Target, the CRISPR-associated endoribonuclease Cas2 from a Thermoplasmatota archaeon: MYVVVVYDADSHEREIIRAILMRRLHWIQNSVFAGEVTQVAAKDLRDSLTKFVQESKVTFWMFDRKPDTFQIGTQDDEESIFM

Starting antibody Fv: VH: QVQLPESGPRLVKPSETLSLTCSVSGESISGVLIMWTWIRQHPGKGLEWIGNIFFSGRTNYSPSLKTRLTISIDTSKNQFYLRLNSATAADTAVYYCARYSDPDPDDLSLNLAFNVWGQGTTVTVSS VL: DIVMTQSPLSLPVTPGEPASISCRSSQSLLRSSGKNYLDWYLQKPGQSPQLLIYLGSNRFSGVPDRFSGSGSGTYFTLKISRVEAEDVGVYYCMQDVTKRFTFGQGTKVEIK

The site was mostly helical, running from H12 to R24 and from V40 to F52, with loop residues such as Q54 alongside. Antibody residues are marked HC (heavy chain) or LC (light chain) and numbered sequentially along each chain, and unmarked residues belong to the target. All structures and outcomes here were computed, and none was confirmed by experiment.

## Trial 1: HC S56D and P105V

HC S56 in CDR-H2 hydrogen bonded with H12, while HC P105 in CDR-H3 only grazed R24. With both replacements, predicted affinity was far lower than for the starting design. No reliable pose emerged, and neither replacement could be blamed individually.

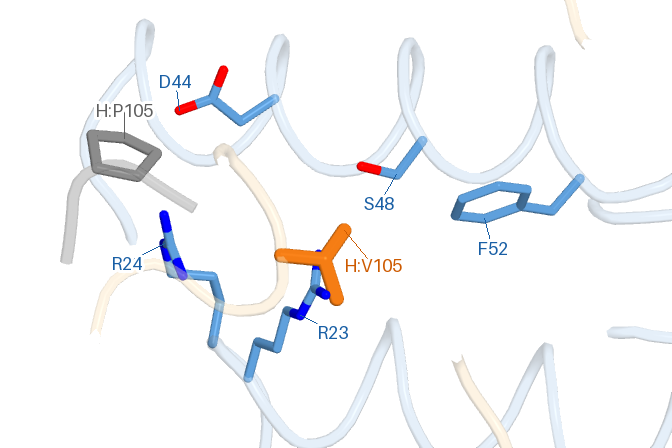
HC P105V laid onto the earlier pose near R23, R24 and D44, with the old side chain gray, the new one orange and target residues blue. Throughout, dashed lines are the polar contacts of just the one model drawn; the text follows the consensus of the predictions, so the two can differ.

## Trial 2: HC D106F

HC D106 in CDR-H3 formed a salt bridge with R24. The predicted verdict on phenylalanine was neutral. The ring found no lasting contact, but bridges appeared from HC D102 to R23 and from LC R31 to D47, possibly offsetting the loss.

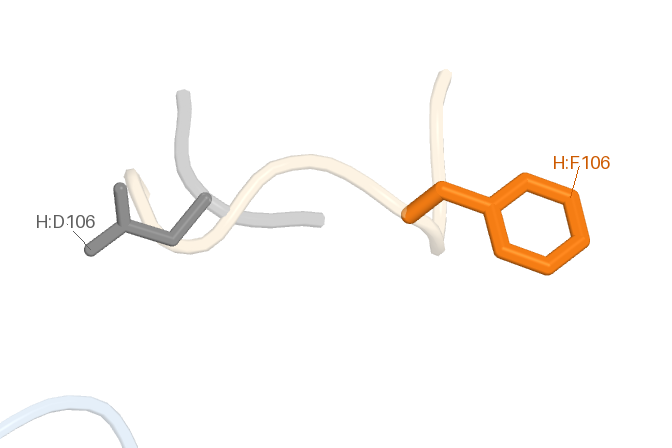
HC D106F, with the old binder laid onto the new pose and no target residue near enough to draw.

## Trial 3: HC L33R

HC L33 in CDR-H1 rested against I16, A19 and I20. The arginine variant fell far behind the working design in the prediction. It had no dependable pose, but a charged side chain would plausibly suit this hydrophobic patch poorly, especially with R23 nearby.

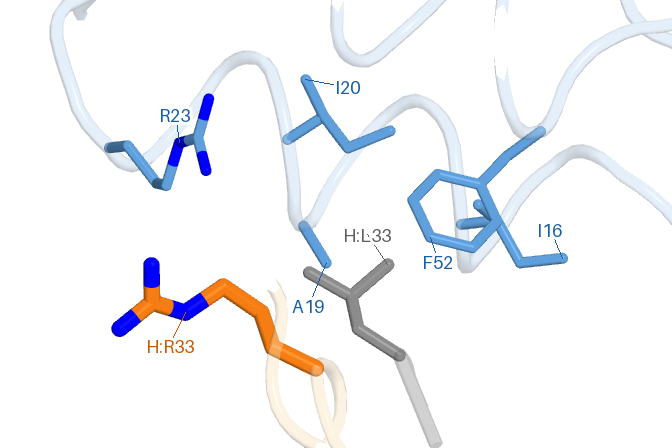
HC L33R among I16, A19, I20 and R23.

## Trial 4: HC D102L

HC D102 in CDR-H3 paired with K51 and leaned on F52. According to the prediction, leucine made the antibody worse at holding the target. The pose was uncertain, though the likely cost was removing an acid from between K51 and R23.

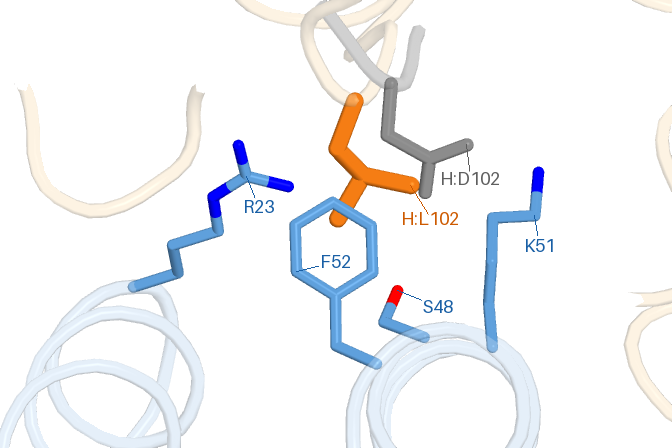
HC D102L near R23, K51 and F52.

## Trial 5: LC S32N

LC S32 in CDR-L1 touched K43 and hydrogen bonded to D47. The asparagine variant was predicted to bind about as well. It kept both partners and added a backbone hydrogen bond to D47, so either small polar residue seemed adequate. The starting sequence remained the working design.

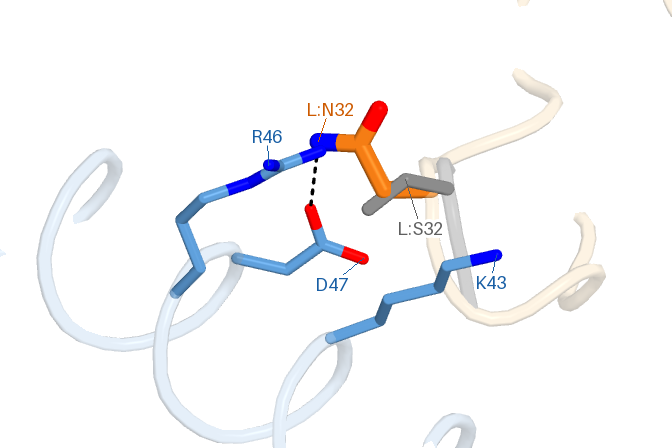
LC S32N beside K43, R46 and D47.

## Trial 6: HC L33V

This replacement shortened the leucine lying across I16, A19 and I20. Compared with the working design, it produced looser predicted binding. Valine reached only I16, and HC R58 lost its contact with H12. Being hydrophobic was apparently not enough without the length to cover the patch.

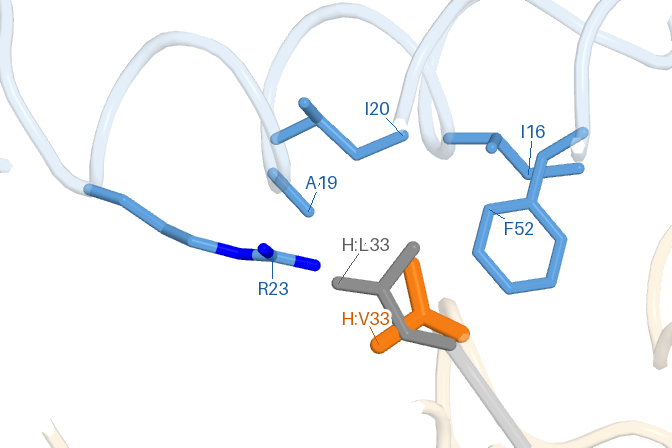
HC L33V facing I16, A19 and I20.

## Trial 7: HC M35L and F55Y

HC M35 in CDR-H1 sat against F52, and HC F55 in CDR-H2 just brushed E15. Predicted affinity for the pair was similar to that of the working design, and neither was kept. Leucine preserved the F52 contact and tyrosine settled against E15. Two neutral effects could not be told from two that cancelled.

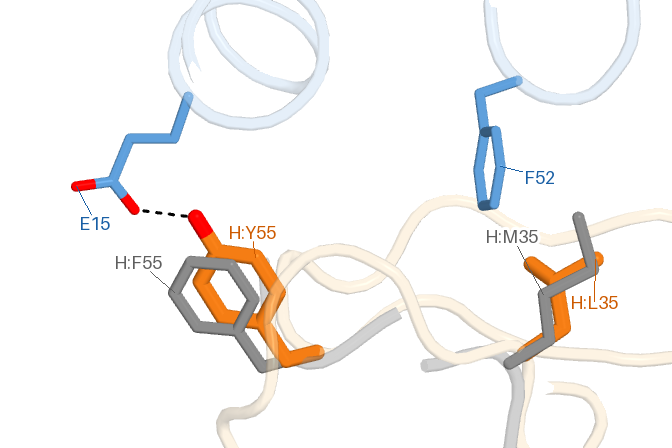
HC M35L and F55Y with F52 and E15.

## Trial 8: LC R31P

LC R31 in CDR-L1 lay against D47. Proline came out neutral in the prediction. It still touched D47, which suggested that a positive charge was dispensable here. Elsewhere, HC D102 traded K51 and F52 for a salt bridge with R23.

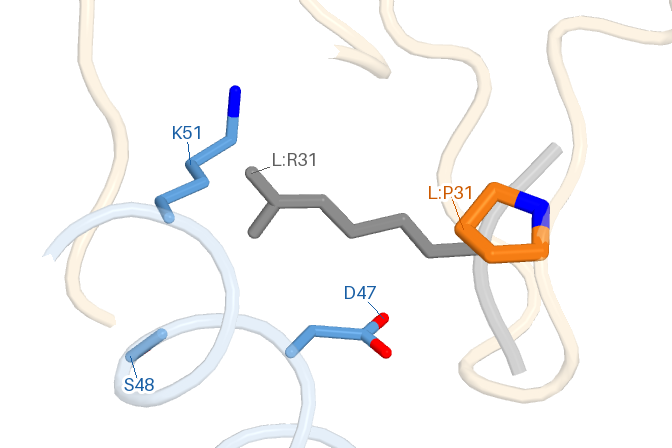
LC R31P near D47, S48 and K51.

## Trial 9: LC K99L

LC K99 in CDR-L3 made contact with Q54. The leucine variant outperformed the working design in the prediction and took its place. Leucine nestled against K51 and F52. It probably gained by covering the aromatic ring and the aliphatic stem of K51, while also removing a positive charge from near that lysine.

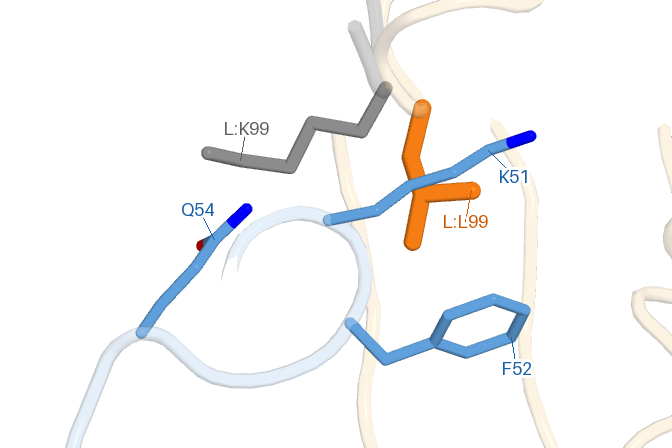
LC K99L with K51, F52 and Q54.

## Trial 10: LC R31H

Histidine replaced the arginine resting on D47. The prediction had the antibody holding the target less well. Histidine touched D47 and hydrogen bonded to it, as LC Y37 now also did, but LC S32 lost its K43 contact and its backbone bond to D47, and HC L33 lost I16. Since proline had been tolerated, these disturbances seemed a likelier cause than the missing charge.

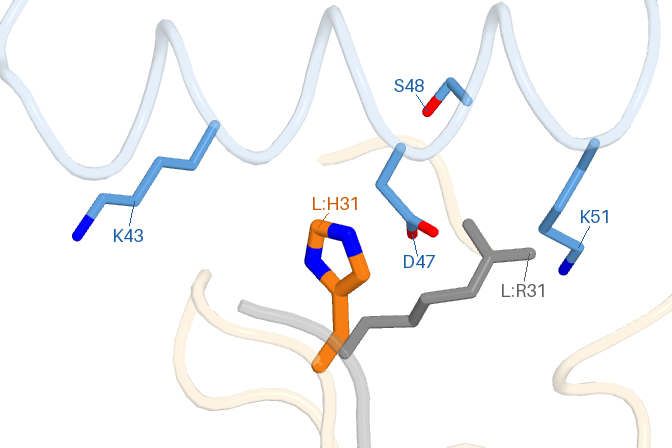
LC R31H near K43, D47 and K51.

## Trial 11: HC D104N

In the working design, HC D104 in CDR-H3 formed a salt bridge with R23. The asparagine variant was expected to bind about equally well, and was not kept. It had no stable target contact, while HC S109 gained a hydrogen bond to D44. This bridge appeared to contribute little on balance.

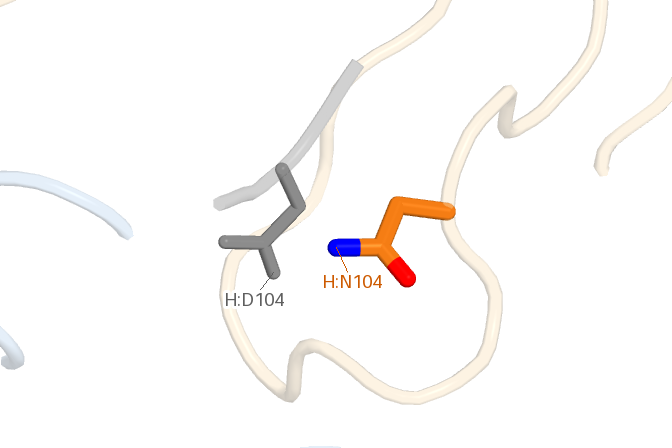
HC D104N, with the old binder laid onto the new pose and no target residue within drawing range.

## Trial 12: HC D102L and LC R31G

HC D102 engaged K51 and F52, and LC R31 touched D47. Together, the replacements gave looser modelled binding than the working design. Leucine merely skimmed R23, glycine hardly reached D47, and HC L33 came away from I16 and I20. HC D102L had already been unfavorable alone, so the glycine's share remained unknown.

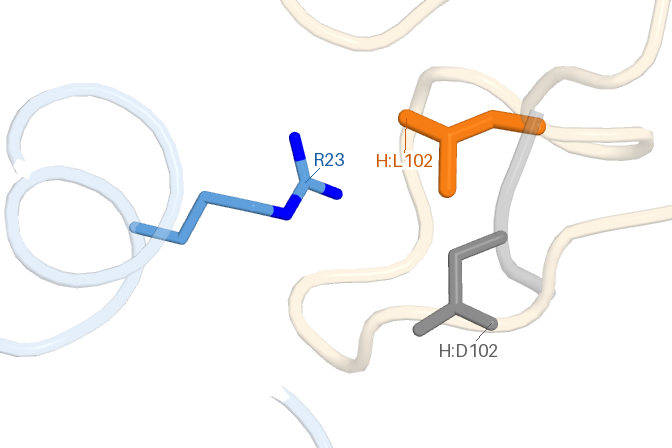
HC D102L near R23, with the old binder laid onto the new pose.

## Trial 13: HC D102E

This replacement lengthened the acid that met K51 and F52 by one carbon. Predicted affinity was similar, and aspartate stayed. Glutamate retained both the salt bridge and the ring contact. Taken with the leucine results, this suggested that charge mattered more than exact length.

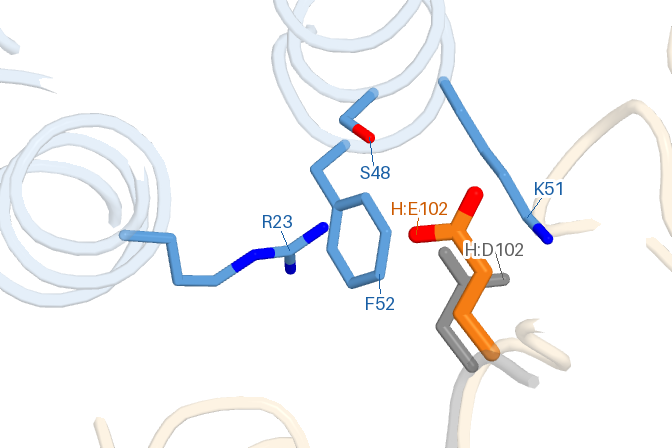
HC D102E near R23, K51 and F52.

## Trial 14: HC P103V and D106G

In CDR-H3, HC P103 had no consistent target contact and HC D106 bridged to R24. The predicted verdict was a gain, and both replacements entered the working design. Neither new residue held a steady contact, and HC S56 lost its bond to the H12 backbone, so the contacts did not explain the result. Removing a proline and adding a glycine may have let the loop settle differently, but neither was tested alone.

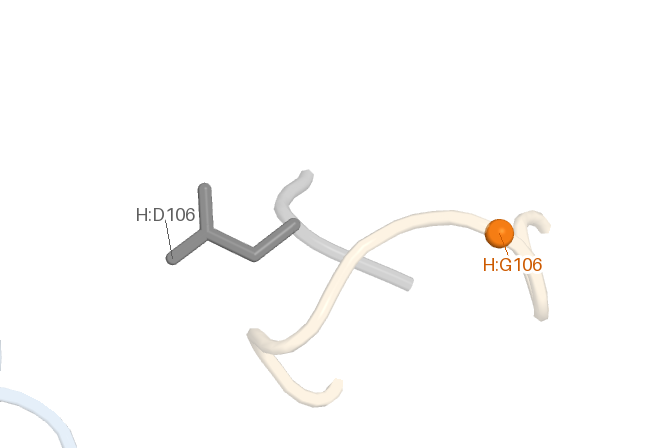
HC D106G, with the old binder laid onto the new pose and no target residue close enough to show.

## Trial 15: HC L33R and S56Y

HC L33 covered I16, A19 and I20, and the backbone of HC S56 hydrogen bonded to H12. The pair was predicted to underperform the working design by a wide margin. Arginine sat close to the like charge of R23, and the HC D107 backbone lost its bond to that residue. Tyrosine lay against H12 and I16. Repulsion and lost hydrophobic packing fitted the earlier result for HC L33R alone, leaving the tyrosine's effect unresolved.

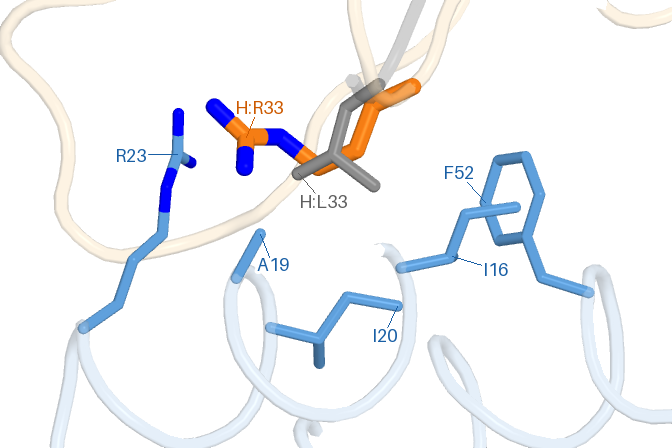
HC L33R with I16, A19, I20 and R23.

## Trial 16: HC F55Y

HC F55 by now rested against E15. The prediction made the tyrosine variant better at holding the target, and it was kept. Tyrosine maintained that contact and added a hydrogen bond to E15, plausibly because its hydroxyl suited a carboxylate. Nearby, HC F54 and HC S56 made new contacts with H12, and HC R58 left E13 for a salt bridge with D10. The neutral result in trial 7 may have reflected the accompanying HC M35L or the earlier background.

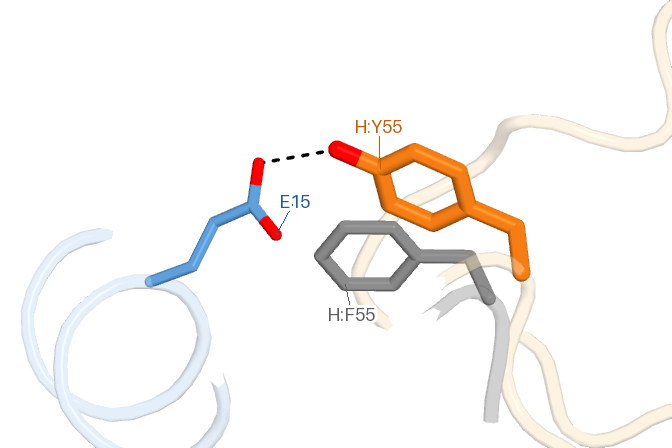
HC F55Y beside E15.

## What the predictions favored

The best design overall carried HC F55Y, HC P103V, HC D106G and LC K99L. Its modelled interface was confident, and its predicted binding was far better than at the start.

Final sequence: VH: QVQLPESGPRLVKPSETLSLTCSVSGESISGVLIMWTWIRQHPGKGLEWIGNIFYSGRTNYSPSLKTRLTISIDTSKNQFYLRLNSATAADTAVYYCARYSDVDPGDLSLNLAFNVWGQGTTVTVSS VL: DIVMTQSPLSLPVTPGEPASISCRSSQSLLRSSGKNYLDWYLQKPGQSPQLLIYLGSNRFSGVPDRFSGSGSGTYFTLKISRVEAEDVGVYYCMQDVTLRFTFGQGTKVEIK

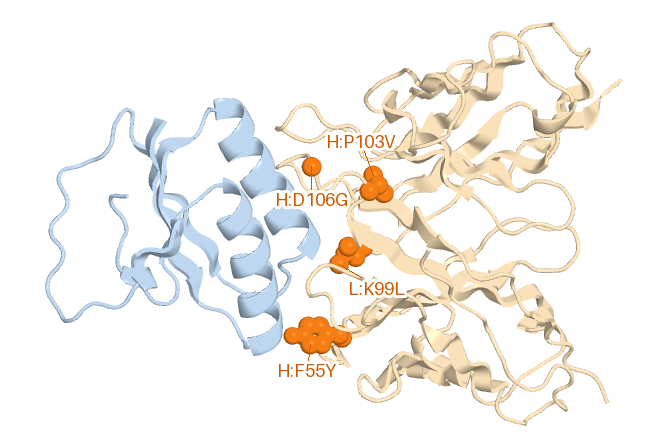
The whole final complex, with the target pale blue, the binder pale orange and side chains that differ from the start as orange spheres.

The predictions favored hydrophobic cover in two places. The I16, A19 and I20 patch preferred leucine at HC 33. F52 was surrounded by HC M35, HC F54, HC L112 and LC L99, and at that last position leucine did better than lysine.

Around this core, they favored matched polar groups: tyrosine at HC 55 for E15, and an acid at HC 102, which paired with K51 or, in the final model, R23. LC 32 accepted serine or asparagine facing D47. LC S33 and LC K35 also engaged D47 and D44 respectively, and HC Y100 and LC D96 held K51, though none of these four was varied. The acids at HC 104 and HC 106 were individually dispensable, and valine at HC 103 was favored together with glycine at HC 106.

The replacements to avoid, by these predictions, were arginine or the shorter valine at HC 33, leucine at HC 102, histidine at LC 31, and the combination of HC S56D with HC P105V.